# Designing a nanobody against an Hpt domain-containing protein

The target was an Hpt domain-containing protein from Flavobacteriaceae.

Target sequence: MDEVPNLDYICKLSAGNVTIKNKLINILKEEFPQDVINYHRKINNNELIEASQNVHKIKHKIMILGLVEDYNLSIKHELSLKENNIFFKEDFEIILKKISDYIIKIQE

Starting nanobody, numbered sequentially along the chain: EVQLVESGGGLVQPGGSLRLSCTTSTSLSSINIMGWYRQAPGKQRELVASITKSGRRMYADSMKGRFTISRDNARNTVFLEMNNLTTEDTAVYYCNAFKQLRPFDSREYWGQGTQVTVSS

Structure prediction before any mutation:
Amino acid sequence: MDEVPNLDYICKLSAGNVTIKNKLINILKEEFPQDVINYHRKINNNELIEASQNVHKIKHKIMILGLVEDYNLSIKHELSLKENNIFFKEDFEIILKKISDYIIKIQE
Amino acid sequence: EVQLVESGGGLVQPGGSLRLSCTTSTSLSSINIMGWYRQAPGKQRELVASITKSGRRMYADSMKGRFTISRDNARNTVFLEMNNLTTEDTAVYYCNAFKQLRPFDSREYWGQGTQVTVSS
């Protein structure tokens, strides 16, 4: 029922080149934790419009990891934040944790 | 291009129940997120409940335990079951659809609304 993160799209982008694939994975592992920190800082400071900009950035990583439903939920969260509404906040935290847990486990 | 038709609104006494329906013009299985919003006179429209294509249900905190969203793909219909209604629930209720047309291209559609009035 729940989508699982996967590297199929990254493998497609790397066109079978293992060195390129690993570089893309490393960029993801380095950037995503900082993206989450930045998002949480804005949410915690009640800067919801700026938090929507963080969600905008994060949603691309969600799609690249093959999480189509979560991507569409993140768009709804982004739009809601622009209206100063946190309806999807808890669902978005679940998405962030799923990705955070996944990127820790990625081997090579 | 997605048309949404709400029904099931009306007058109900406090403590009562209603079931709203929203029928879609396209296959419900092609719509990524369905939702119910409401707007009381003089207030901003607020999201009440949402349901994803996979069946994940989401509710505003104030509606938890009283409202249930569900979907019937065979009838292209999404429902909102509302229980233990109070006068604070009086509003026009709107159906909303969020459909992904292409990667990175999603569109939002709205129904015309159905009136719910909770009055003794």

All the structures and binding effects that follow were predicted by computation rather than measured.

## Step 1: L101E + P103R

This pair of CDR3 swaps was predicted to be beneficial, and it became the working design. The binder's Pro103 had made no lasting contact, but arginine reached the target's Tyr9 and Met63, and binder Gln100 gained a hydrogen bond to target Asn72. Position 101 stayed clear of the target either way. The arginine's reach is the likelier explanation, although neither swap was tested alone.

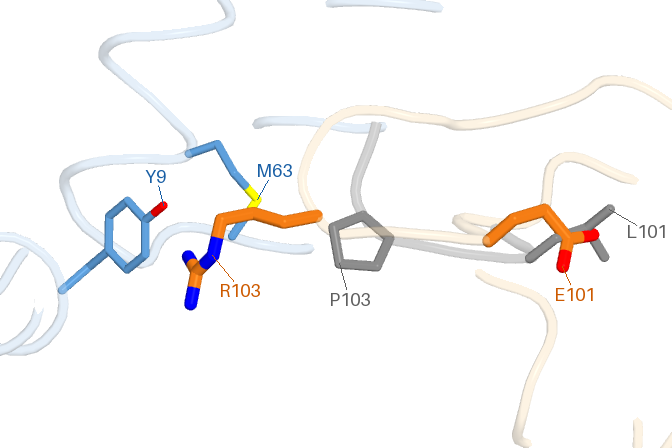
P103R and L101E near target Tyr9 and Met63, with old side chains in gray, new ones in orange and target residues in blue. These views use one predicted model apiece and draw its polar contacts as dashes; the description keeps to bonds found in a majority of the models.

## Step 2: N32L + N96A

The variant ranked far lower. In the binder, Asn32 of CDR1 had rested against target Asn72, and Asn96 of CDR3 had hydrogen-bonded to target Lys76. With both amides gone, no reliable binding position emerged. Nonpolar side chains may suit this polar stretch of helix poorly.

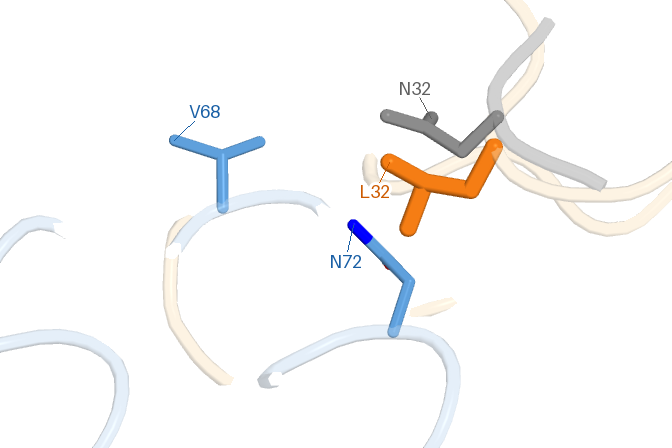
N32L beside target Val68 and Asn72, with the variant overlaid on the earlier pose.

## Step 3: F104M + S106Y

These CDR3 swaps were predicted to be neutral, so the working design stayed. Binder Phe104 had touched target Tyr9, His60 and Met63, with a backbone hydrogen bond to Tyr71; methionine kept only Met63. Binder Tyr106 traded serine's hydrogen bond to target Asn72 for contact with Ile75 and Leu79. Gains, including new ones at binder Ile33 and Arg56, may have offset the losses.

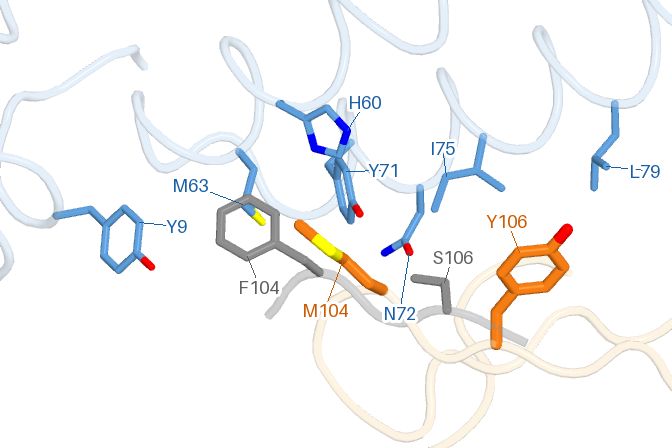
F104M and S106Y among target Tyr9, His60, Met63, Tyr71, Asn72, Ile75 and Leu79.

## Step 4: S54G + Y59R

Here, in CDR2, the predicted effect was strongly negative. Glycine gave up the hydrogen bond from binder Ser54 to target Glu69, and binder Thr52 lost touch with target Leu73. Position 59 only grazed target Phe87 before and after. The missing hydroxyl is a plausible cause, but the arginine may have contributed.

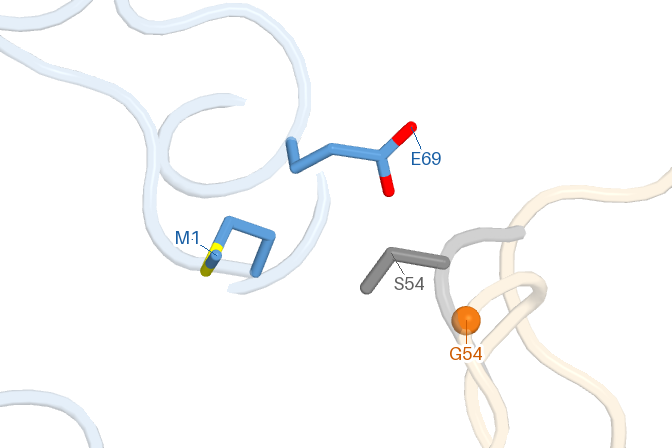
S54G near target Met1 and Glu69.

## Step 5: T52H + K53W

This CDR2 pair was predicted to be highly deleterious, and the complex could not be modelled with confidence. Binder Thr52 had hydrogen-bonded to target Glu69 and nestled against Leu73, while binder Lys53 had just brushed Glu69. Two rings may have crowded a site that accommodated a small hydroxyl.

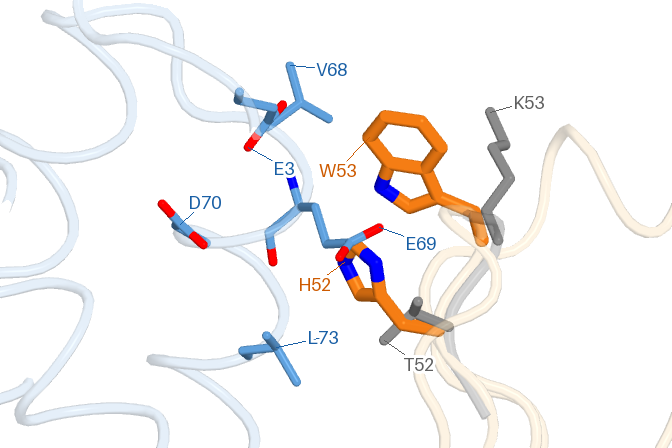
T52H and K53W near target Glu69, Asp70 and Leu73, superimposed on the earlier pose.

## Step 6: R56Y + R103F

The design fell far down the ranking. In the working design, Arg56 of CDR2 formed a salt bridge with target Asp91, and binder Arg103 lay against target Tyr9 and Met63. Aromatic replacements removed two positive charges and left the pose uncertain, so the cost could not be divided between them.

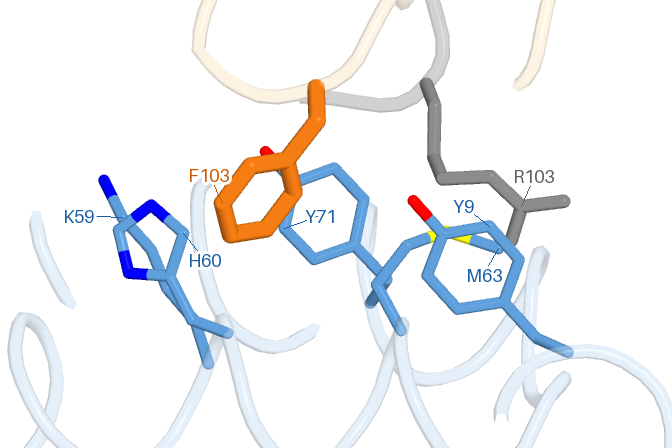
R103F near target Tyr9, His60 and Met63, with the variant placed on the earlier pose.

## Step 7: I33T + R56H

Binding was predicted to be much weaker, and again no dependable pose was found. Ile33 in CDR1 had covered target Asn72 and Leu73, and threonine offers less hydrophobic surface. Histidine, short and mostly uncharged, is a poor substitute for binder Arg56 opposite target Asp91. Either change could have been responsible.

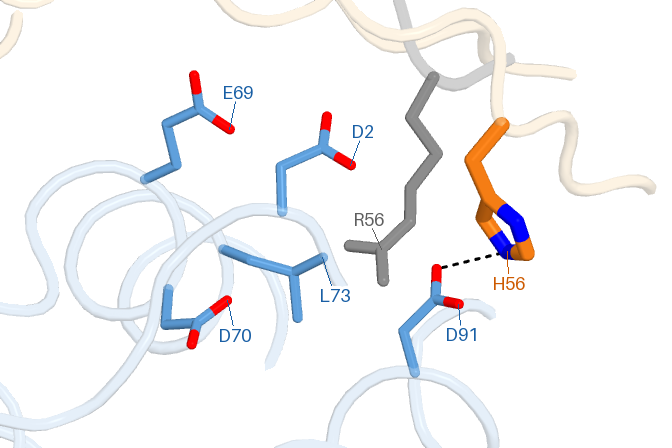
R56H near target Glu69, Asp70, Leu73 and Asp91.

## Step 8: S54L + Q100G

This combination ranked lower. Binder Leu54 still touched target Glu69, but could hydrogen-bond only through its backbone. Binder Gly100 lost glutamine's contact with target Tyr71 and its hydrogen bond to Asn72. Nearby, binder Arg103 left target Tyr9 and Met63, and binder Phe104 left His60. Glycine may have loosened CDR3, and a new salt bridge from binder Glu101 to target Lys59 did not make up the difference.

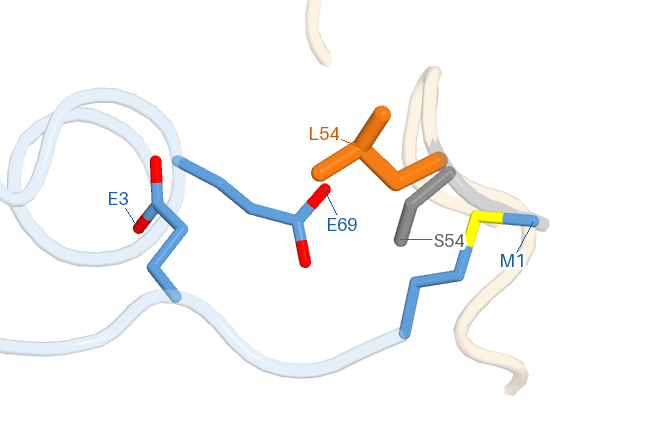
S54L near target Met1, Glu3 and Glu69.

## Step 9: N32I

On its own, this CDR1 swap was predicted to be deleterious. Isoleucine kept the contact with target Asn72 and added Glu69, while binder Ile33 reached target Lys76. However, binder Glu108 lost its salt bridge to that lysine. A hydrophobic side chain probably fits less well than asparagine against these polar target residues.

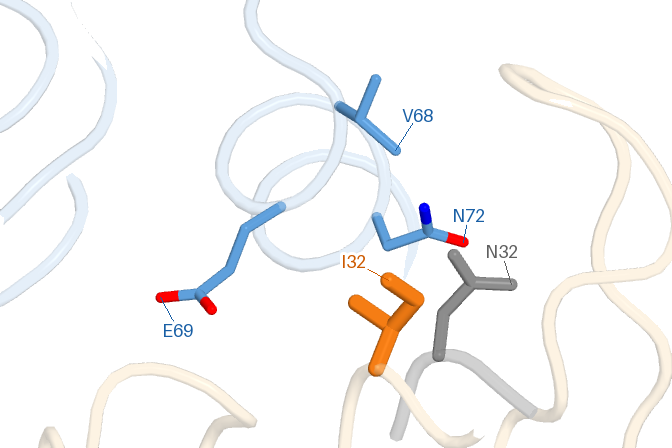
N32I beside target Val68, Glu69 and Asn72.

## Step 10: R56K + D105T

The variant was predicted to bind far more weakly. Yet binder Lys56 preserved the salt bridge to target Asp91, and binder Thr105 gave up only aspartate's faint contact with target Tyr71. The contacts do not explain so large a drop. Arginine's broad guanidinium group may have mattered, or the negative charge at 105.

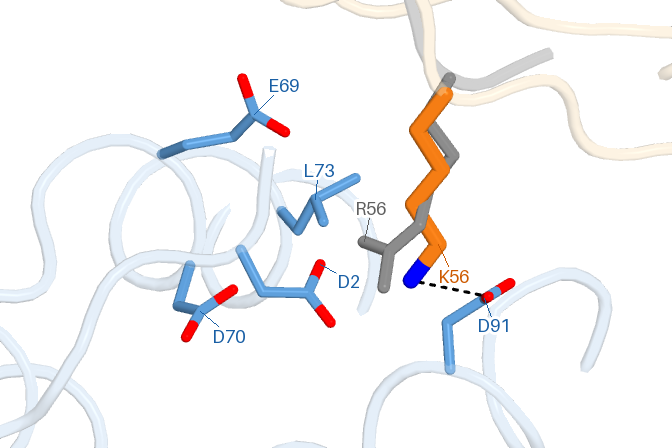
R56K near target Glu69, Asp70, Leu73 and Asp91.

## Step 11: T52W + Y59N

These CDR2 swaps had a large negative predicted effect. Binder Trp52 met target Leu73 and Phe88, but lost threonine's hydrogen bond to Glu69. The pose shifted: binder Asn32 and Ile33 left target Asn72, Ile33 also left Leu73, and CDR3 picked up target Val68. Since position 59 still only skimmed target Phe87, tryptophan's bulk seems the likelier cause.

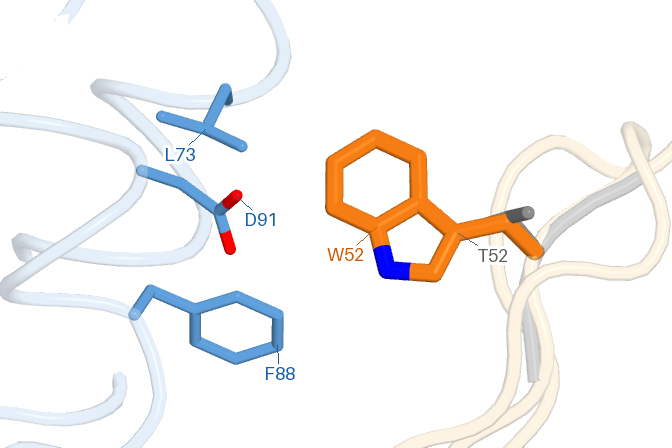
T52W near target Leu73, Phe88 and Asp91, with the old binder overlaid on the new pose.

## Step 12: D105E

This single CDR3 swap ranked higher and was carried into the working design. Like aspartate, glutamate made only glancing contact with target Tyr71, but the neighbouring binder Phe104 now reached target Ile64. The extra methylene, with the charge unchanged, may have let the loop settle more snugly.

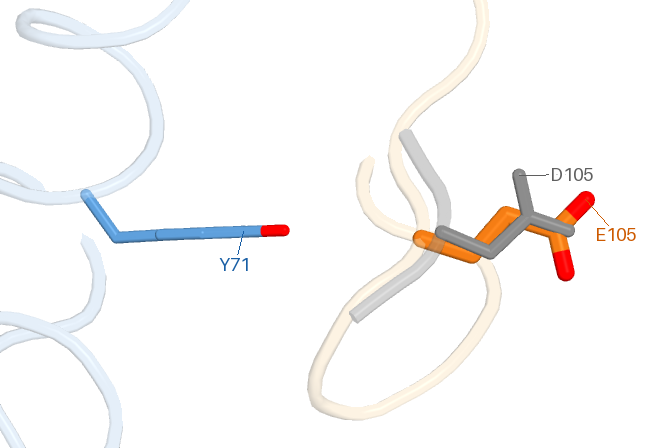
D105E beside target Tyr71.

## Step 13: Y59V + F98I

The predicted effect was positive, and both swaps joined the working design. In CDR3, Ile98 retained phenylalanine's contacts with target Asn72 and Lys76 but lost Ile75. Binder Val59 remained at the fringe of target Phe87. Binder Glu105 gained a backbone hydrogen bond to target Tyr71, while binder Glu108 lost its salt bridge to target Lys76. A smaller residue at 98 may have helped CDR3 seat itself, though neither swap can be credited separately.

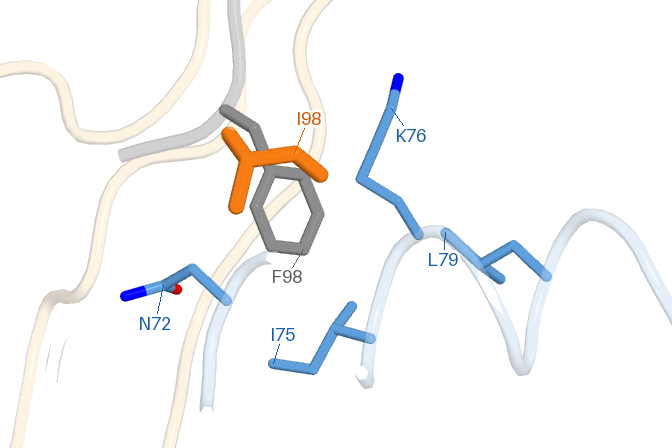
F98I against target Asn72, Ile75, Lys76 and Leu79.

## Step 14: N32D + R56N

This pair ranked far below the working design and yielded no trustworthy complex. Binder Asn32, beside target Asn72, became acidic, and binder Arg56 lost the charge it had paired with target Asp91. Making the binder more negative near the target's Glu69 and Asp91 was probably unfavorable.

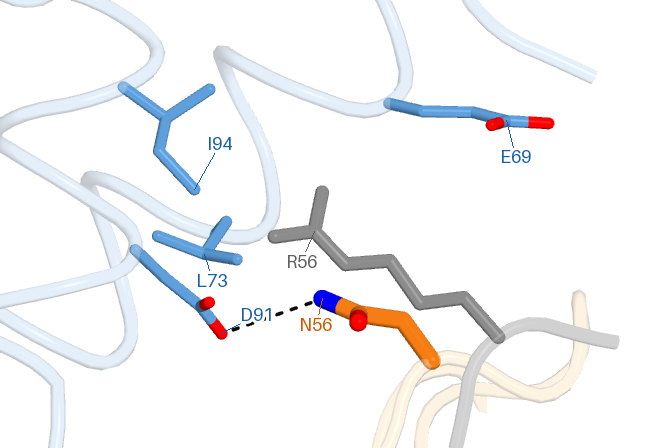
R56N near target Glu69, Leu73, Asp91 and Ile94.

## Step 15: I98Q + F104W

With these CDR3 swaps, the binder was predicted to bind more weakly. Its Gln98 added a hydrogen bond to target Lys76, and its Glu108 regained the salt bridge there. Binder Trp104 kept phenylalanine's contacts with target Tyr9, His60, Met63 and Ile64, but positions 104 and 105 both lost their backbone hydrogen bonds to target Tyr71. Perhaps the larger ring displaced the backbone.

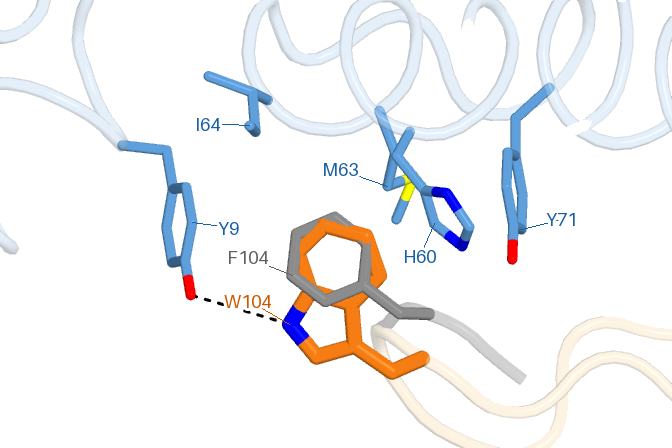
F104W among target Tyr9, His60, Met63, Ile64 and Tyr71.

## Step 16: S106F

This lone CDR3 swap was predicted to be severely deleterious, leaving no credible pose. Phenylalanine removed the hydroxyl through which binder Ser106 had bonded to target Asn72. Tyrosine had been tolerated here in step 3, alongside F104M and in an earlier design, so bulk alone is an incomplete explanation. The hydroxyl or the surrounding loop may decide what fits.

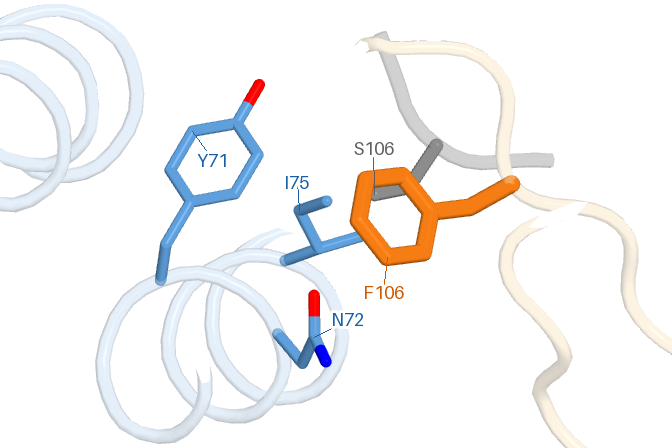
S106F near target Tyr71, Asn72 and Ile75.

## The final design

The best design came from step 13 and carried Y59V + F98I + L101E + P103R + D105E. It ranked far higher than the start, with a confidently predicted interface.

Final sequence: EVQLVESGGGLVQPGGSLRLSCTTSTSLSSINIMGWYRQAPGKQRELVASITKSGRRMVADSMKGRFTISRDNARNTVFLEMNNLTTEDTAVYYCNAIKQERRFESREYWGQGTQVTVSS

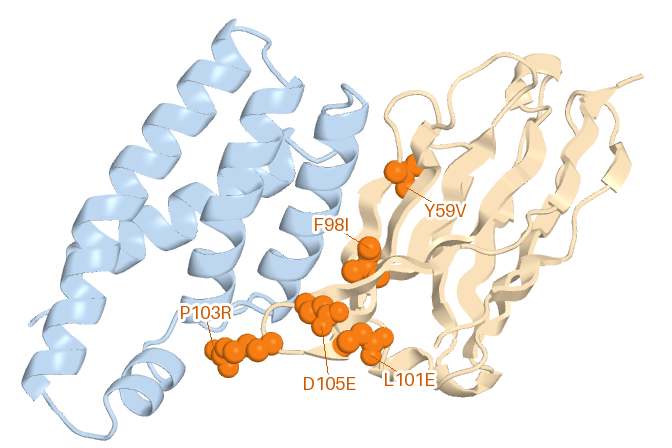
The final complex, with the target in pale blue, the binder in pale orange and side chains that differ from the start as orange spheres.

## What this target wants from a binder

The predictions favored small polar partners along the target helix running from Glu69 to Lys76. The binder's Thr52 and Ser54 hydrogen-bonded to Glu69, its Gln100 and Ser106 to Asn72, and its Tyr37 and Asn96 to Lys76. Binder Asn32 was preferred to isoleucine beside target Asn72.

Hydrophobic contact came from binder Ile33 and Ile98 along that helix, and from Leu47, Met58 and Ala60 at the target's Phe87–Phe88 loop. The favored CDR3 placed Arg103 and Phe104 on the patch around target Tyr9 and Met63. Glutamate was preferred to aspartate at 105, and the backbone at 104 and 105 bonded to target Tyr71.

The binder's Arg45 and Arg56 formed salt bridges with target Glu83 and Asp91. Every variant that replaced Arg56 ranked far lower, even with lysine, although each carried a second swap.

The predictions argued against rings at binder position 52, a hydrophobic residue at 32 and phenylalanine at 106, and, from paired swaps, against glycine at 54 or 100. They favored keeping the polar network while refining the fit of CDR3.